# Side-chain recognition of a bacterial DUF507 family protein

The target is a DUF507 family protein from bacteria, possibly a single domain of it.

Target sequence: MSAAISTVIEPLIRRKIFSTEEEAIRELLRDYILRQVSALQEEIAGFEQKYGMRFQQFSEYLHERSALLEKGDLSPEQRQTLGRAIMREEDDWLDWKAAQELLESWLGLREEVIS

Starting binder: SELEEYERKLEEAERRVRELAREASRGAGSEKVRELAEELLEVLESQPAVAERLIKIKKILEKIKRAIKFGLAGYVPEYEERIEELERMLDEIP

Here is the predicted structure of the unmutated complex.
């Protein structure tokens, strides 16, 4: 354990908030991890509410919409309108995908720390 | 050690990402690309946890690449090639 971490934790032990440095680190990490998980779950729920879909459904939805651009049956105006909408949705898809990956990463760390 | 090699790979990848972001923030003709480059610099400067940094960097690089492909940016063609190289480097980091 680094000297810097010990310096931060020692006052908490002296004040009897935690009984050992290991307990202190574990409890502080648990609290931090839970806060990260909660924030990401809220972000994901926000996307689900915005689109009325789960991530897999949304991914399939975007795939089908992108196929419409590739068909070439659209007028120039229709193509521009659809293209701008898809770009906006793909930005959200990337943010949603990143939130899912971050959540998965934090949940994996929680298992290592808590178990 | 494996930890030392991991850190070396991460430092090199982030150095190259920072270099691209600084160039794009100064020289890109597209406001979208400049905004994404600034966001990338903010991720690198804030120093979030390693896994969080990698995920956010990859996300922003993909957004830049898509902005180039959809013609939304006055871009230098070499950025796409550099981004793809960076993506390969980042994928090698565990």

However plausible they seem, the structures and binding effects described here are computed predictions, not measurements.

## Along the binder's third helix

It would seem that R66K lowers predicted affinity relative to the starting design, the initial reference. Binder Arg66 packs against target Glu90 and forms a salt bridge with it. Lysine keeps the charge on a shorter side chain, but the variant has no reliable pose to show how it fits.

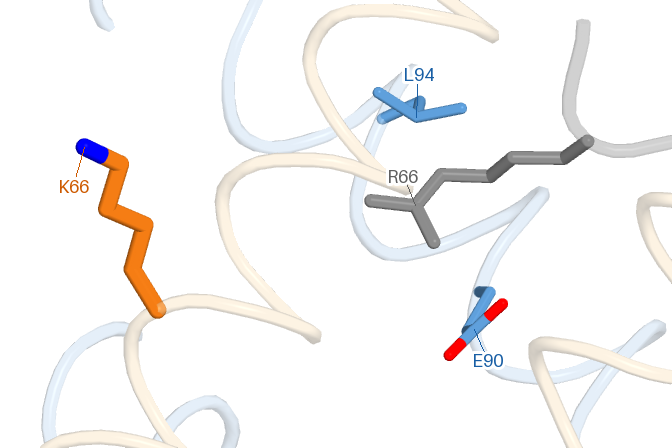
R66K overlaid on the reference pose near target Glu90 and Leu94, with the old side chain gray, the new one orange and target residues blue. Only one of the repeated predictions is pictured each time, with dashes for its possible hydrogen bonds; the description keeps to bonds found in a majority of the models.

For K63R, predicted binding also moves downward. Binder Lys63 lies against target Asp91 and Leu94 and pairs with Asp95. With arginine, the complex cannot be modelled convincingly, which suggests that this site needs lysine's shape as well as its charge.

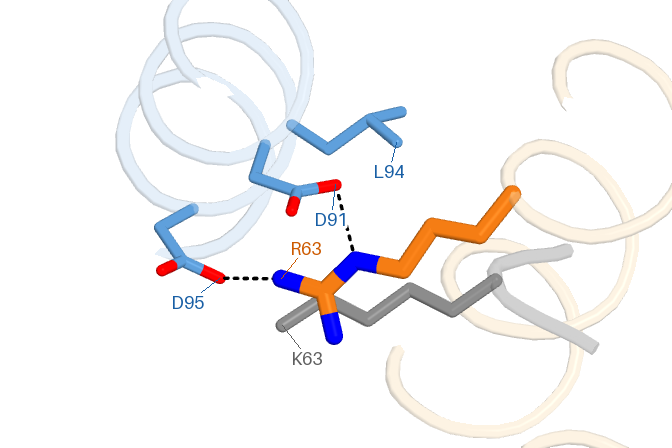
K63R beside target Asp91, Leu94 and Asp95.

Against the target, E52R makes for a worse predicted binder. Binder Glu52 has no steady contact to lose, and the variant's placement is uncertain, so the contacts do not explain the cost of this charge reversal.

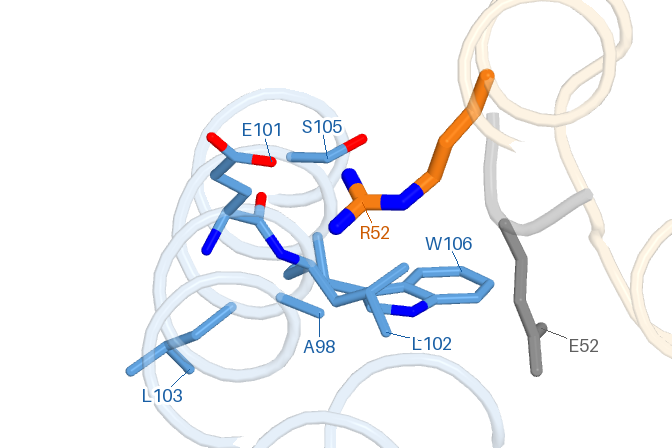
E52R overlaid on the reference pose near target Glu101, Leu102, Ser105 and Trp106.

The E62M/K63A/A67V/F70H variant is expected to bind less tightly than the reference. In the reference, binder Glu62 rests on target Leu94, while binder Phe70 packs against target Met87 and binder Ala67 only grazes it. Alanine cannot make Lys63's salt bridge, a plausible cost, but with no dependable pose the substitutions cannot be judged separately. The starting design remains the reference.

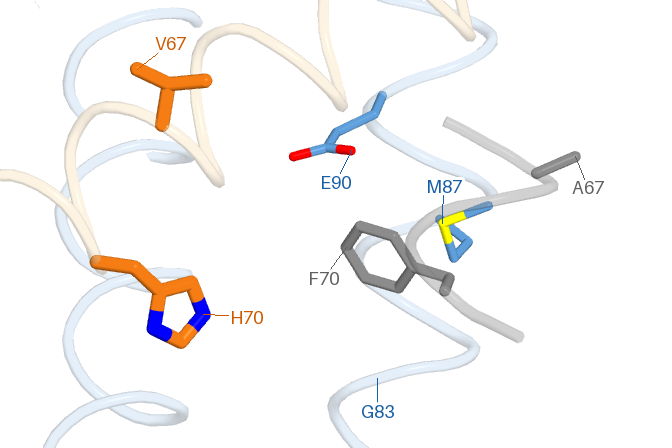
F70H and A67V overlaid on the reference pose near target Gly83, Met87 and Glu90.

## Around the target's Glu90 and Asp91

With R66K/E87L, the binder is predicted to outperform the reference, and both substitutions are carried forward. The pose shifts, and binder Lys66 forms a salt bridge with target Asp91 in place of arginine's bridge to Glu90. It also packs against target Met87 and Glu90 and hydrogen-bonds to the Met87 backbone.

Binder position 87, in the fourth helix, makes no steady target contact as either glutamate or leucine. Since R66K alone fares worse, E87L evidently matters, perhaps indirectly through the binder's fold or charge.

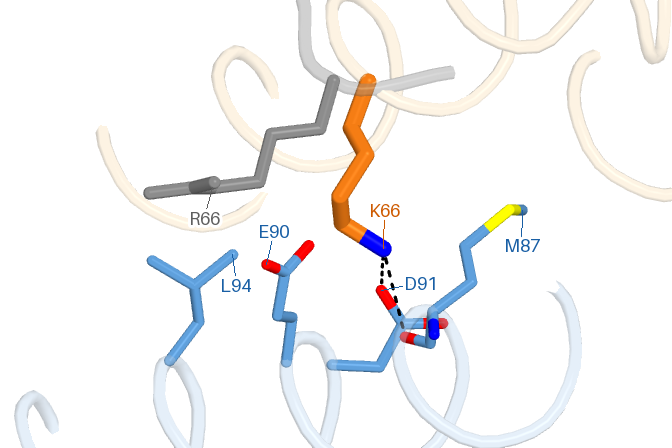
R66K among target Met87, Glu90, Asp91 and Leu94.

It would seem that I55R/K63R/K66R/A67E leaves predicted affinity far lower, and no credible pose emerges. Binder Ile55 normally packs on target Ala98, Glu101 and Leu102, a largely nonpolar patch that may suit arginine poorly. The variant also replaces two salt-bridging lysines and puts an acid near target Met87, so the loss has several possible sources.

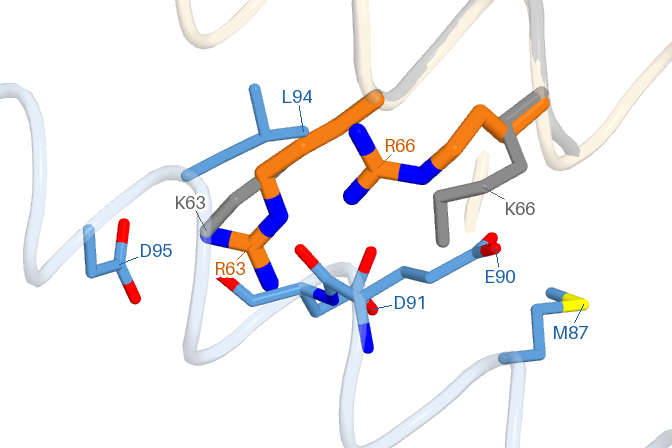
K66R and K63R overlaid on the reference pose near target Met87, Glu90, Asp91 and Asp95.

For K59R/E62K/K63E/K66R, computed binding falls steeply. In the reference, binder Lys59 packs on target Leu94, Asp95 and Ala98, and both it and Lys63 pair with Asp95. Glutamate at binder position 63 would face like charges on target Asp91 and Asp95. Repulsion is a reasonable inference, although the pose is unresolved and no substitution is isolated.

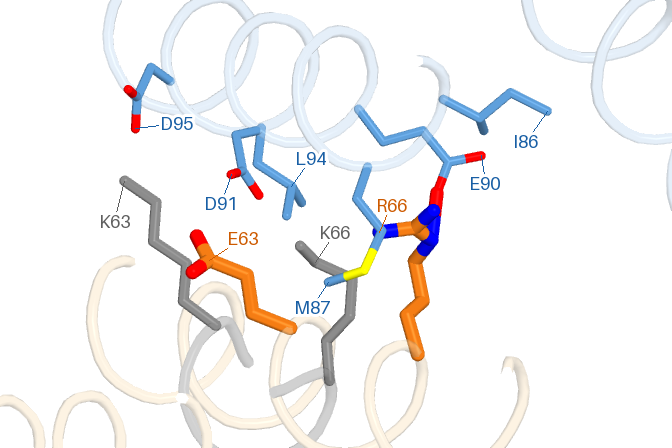
K66R and K63E near target Met87, Glu90, Asp91, Leu94 and Asp95.

E62D/K66Q makes for a much worse predicted binder, again without a trustworthy pose. Aspartate shortens the binder side chain that reaches target Leu94, and glutamine lacks the charge with which binder Lys66 engages target Asp91. Either change could contribute. The R66K/E87L design stays the reference.

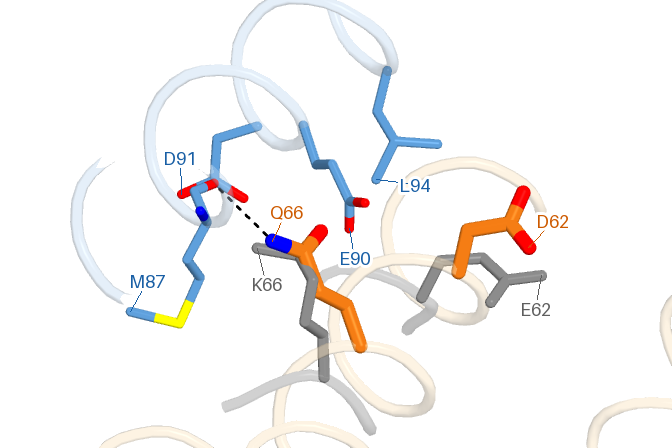
K66Q and E62D near target Met87, Glu90, Asp91 and Leu94.

## From the target's Ser105 to Leu94

The A51K variant is predicted to bind more tightly than the reference and takes its place. Binder Ala51 makes no steady contact, whereas lysine reaches target Ser105 and packs against it. Binder Lys59 meanwhile loses its packing on target Leu94 and Asp95. The longer reach may extend the interface, and the added positive charge may suit this acidic target helix.

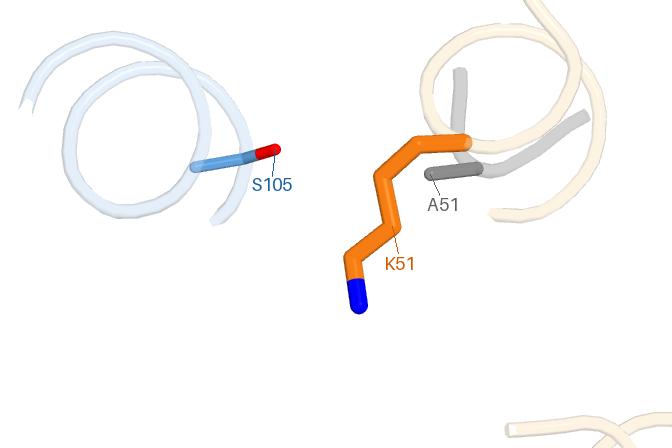
A51K beside target Ser105.

With E52L, the binder is predicted to underperform the reference. Binder Glu52 by now packs on target Leu102. Leucine keeps that contact and adds target Trp106, while binder Lys59 regains its packing on target Leu94 and Asp95. These additional contacts do not explain the loss. Since arginine also fares worse here, glutamate may have a role that the contacts do not reveal.

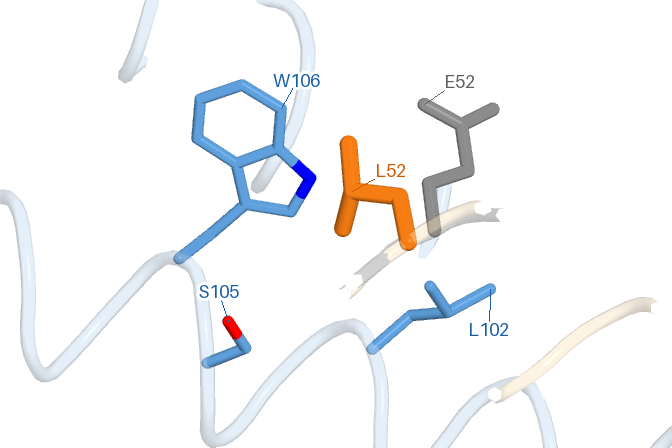
E52L beside target Leu102, Ser105 and Trp106.

It would seem that E62K raises predicted affinity, and this variant becomes the reference. Binder position 62 packs on target Leu94 both before and after, with no new salt bridge. The likely benefit is electrostatic, as a positive charge replaces a negative one near target Glu90, Asp91 and Asp95. E62K also appears in the much weaker prediction containing K63E, a reminder that a combination can conceal a useful substitution.

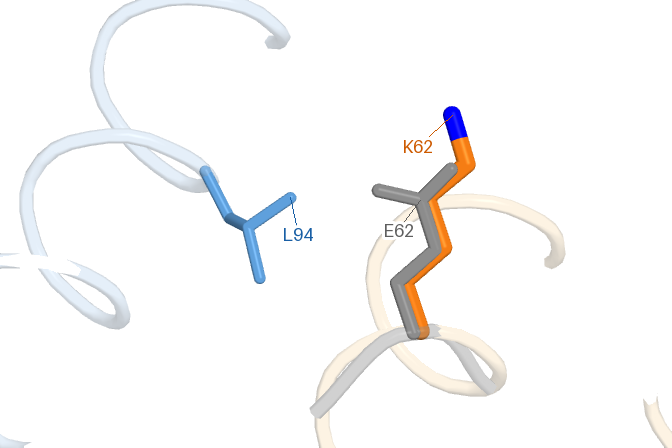
E62K beside target Leu94.

## The target's Leu102 and Met87 patches

For I55M, predicted binding drops sharply. Binder Ile55 fits against target Ala98, Glu101 and Leu102, but methionine yields no well-defined complex. Both residues are hydrophobic, so the patch probably prefers a compact, branched side chain to a long, flexible one.

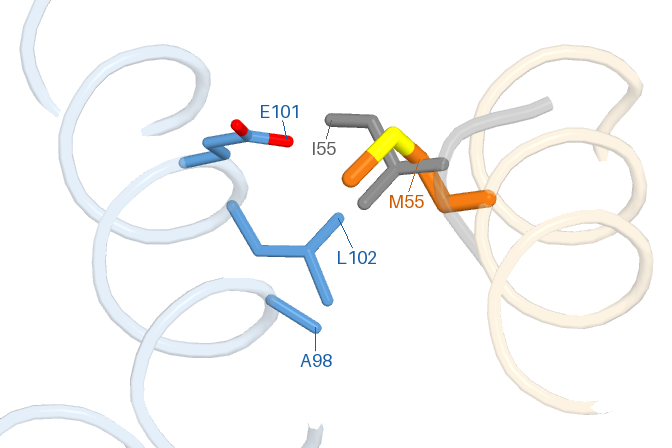
I55M beside target Ala98, Glu101 and Leu102.

K51N/E52L/K59F/F70L makes for a far worse predicted binder. In the reference, binder Lys51 touches target Ser105, binder Glu52 meets target Leu102 and Trp106, and binder Phe70 rests on target Gly83 and Met87. Phenylalanine cannot replace Lys59's salt bridge to target Asp95, and E52L is already unfavorable alone. The variant has no secure pose, and the loss cannot be assigned to one change.

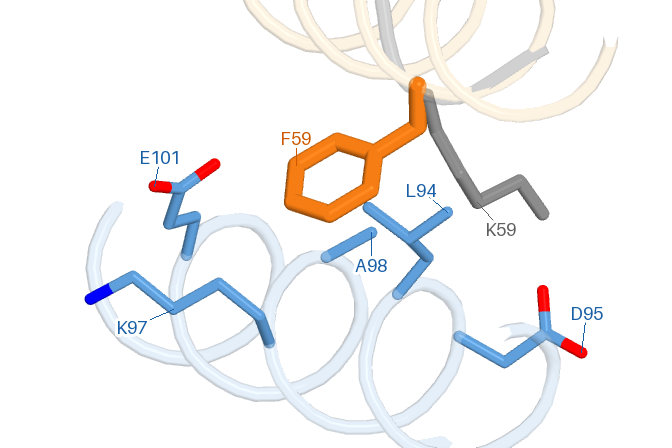
K59F overlaid on the reference pose near target Leu94, Asp95, Lys97 and Ala98.

The I55V/F70H variant is expected to bind about as tightly as the reference, and it is not adopted. Binder Val55 keeps target Ala98 and Leu102 but loses Glu101, while binder His70 keeps target Met87 but loses Gly83. The retained hydrophobic contacts may be the ones that matter, although opposing effects could also cancel.

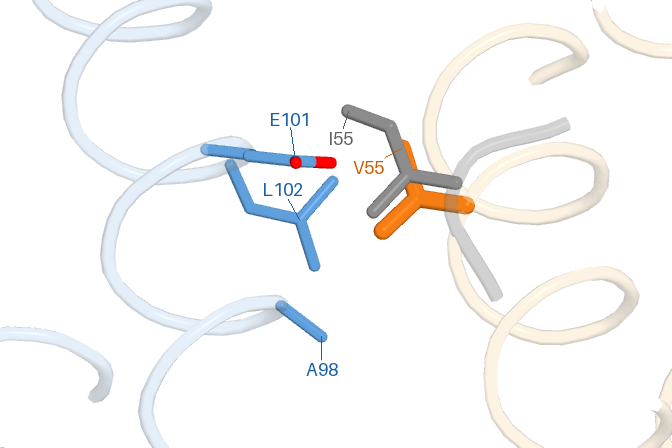
I55V beside target Ala98, Glu101 and Leu102.

With A49G/I55V/I64L/A73G, the binder is predicted to outperform the reference, and all four substitutions are kept. Binder Val55 again packs on target Ala98 and Leu102 without Glu101. Binder positions 49 and 73, in loops, and 64, in the third helix, make no steady target contact before or after. Binder Lys66, however, gains a salt bridge to target Glu90. A small adjustment of the fold could be responsible, but no single substitution can take the credit.

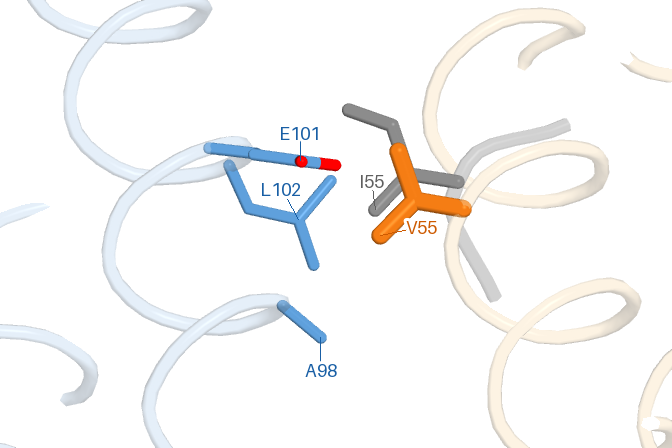
I55V, from the combined variant, near target Ala98, Glu101 and Leu102.

## Facing the target's Asp95

It would seem that K63Y leaves predicted affinity much lower, so the reference is unchanged. Tyrosine puts a bulky, neutral ring where binder Lys63 packs on target Asp91 and Leu94 and pairs with Asp95, and no convincing pose results. Taken with K63R, this suggests a site that needs a side chain both slender and positive.

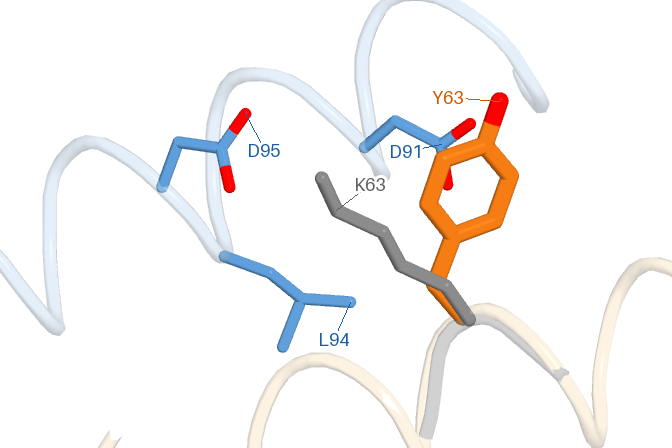
K63Y overlaid on the reference pose near target Asp91, Leu94 and Asp95.

## The interface as a whole

The best design overall carries A49G/A51K/I55V/E62K/I64L/R66K/A73G/E87L. It is predicted to bind far better than the starting design, with a confidently modelled interface.

Final binder: SELEEYERKLEEAERRVRELAREASRGAGSEKVRELAEELLEVLESQPGVKERLVKIKKILKKLKKAIKFGLGGYVPEYEERIEELLRMLDEIP

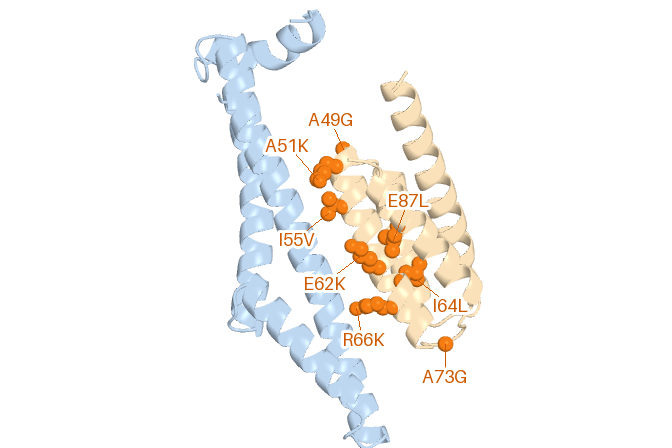
The final complex, with the target pale blue, the binder pale orange and side chains that differ from the start shown as orange spheres.

The predictions favor a lysine-rich helix laid along the target's acidic one. Binder Lys59 and Lys63 pair with target Asp95, and binder Lys66 pairs with target Glu90 and Asp91 while hydrogen-bonding to the Met87 backbone. Binder Lys32, from the second helix, also pairs with Asp91. Lysine is preferred to glutamate at binder position 62, over target Leu94, and to alanine at position 51, against target Ser105.

Nonpolar contacts flank this charged center. Valine or isoleucine at binder position 55 suits target Ala98 and Leu102, while binder Phe70 and Leu72 cover target Met87. Glutamate is best kept at binder position 52, and Lys66 is favored in the company of binder Leu87, away from the interface.

The predictions argue against arginine or tyrosine at binder position 63, methionine at 55, and arginine or leucine at 52. Removing or reversing the positive charges at 59, 63 and 66 also looks unfavorable, although for 59 and 66, and for charge reversal at 63, the evidence comes only from combined substitutions.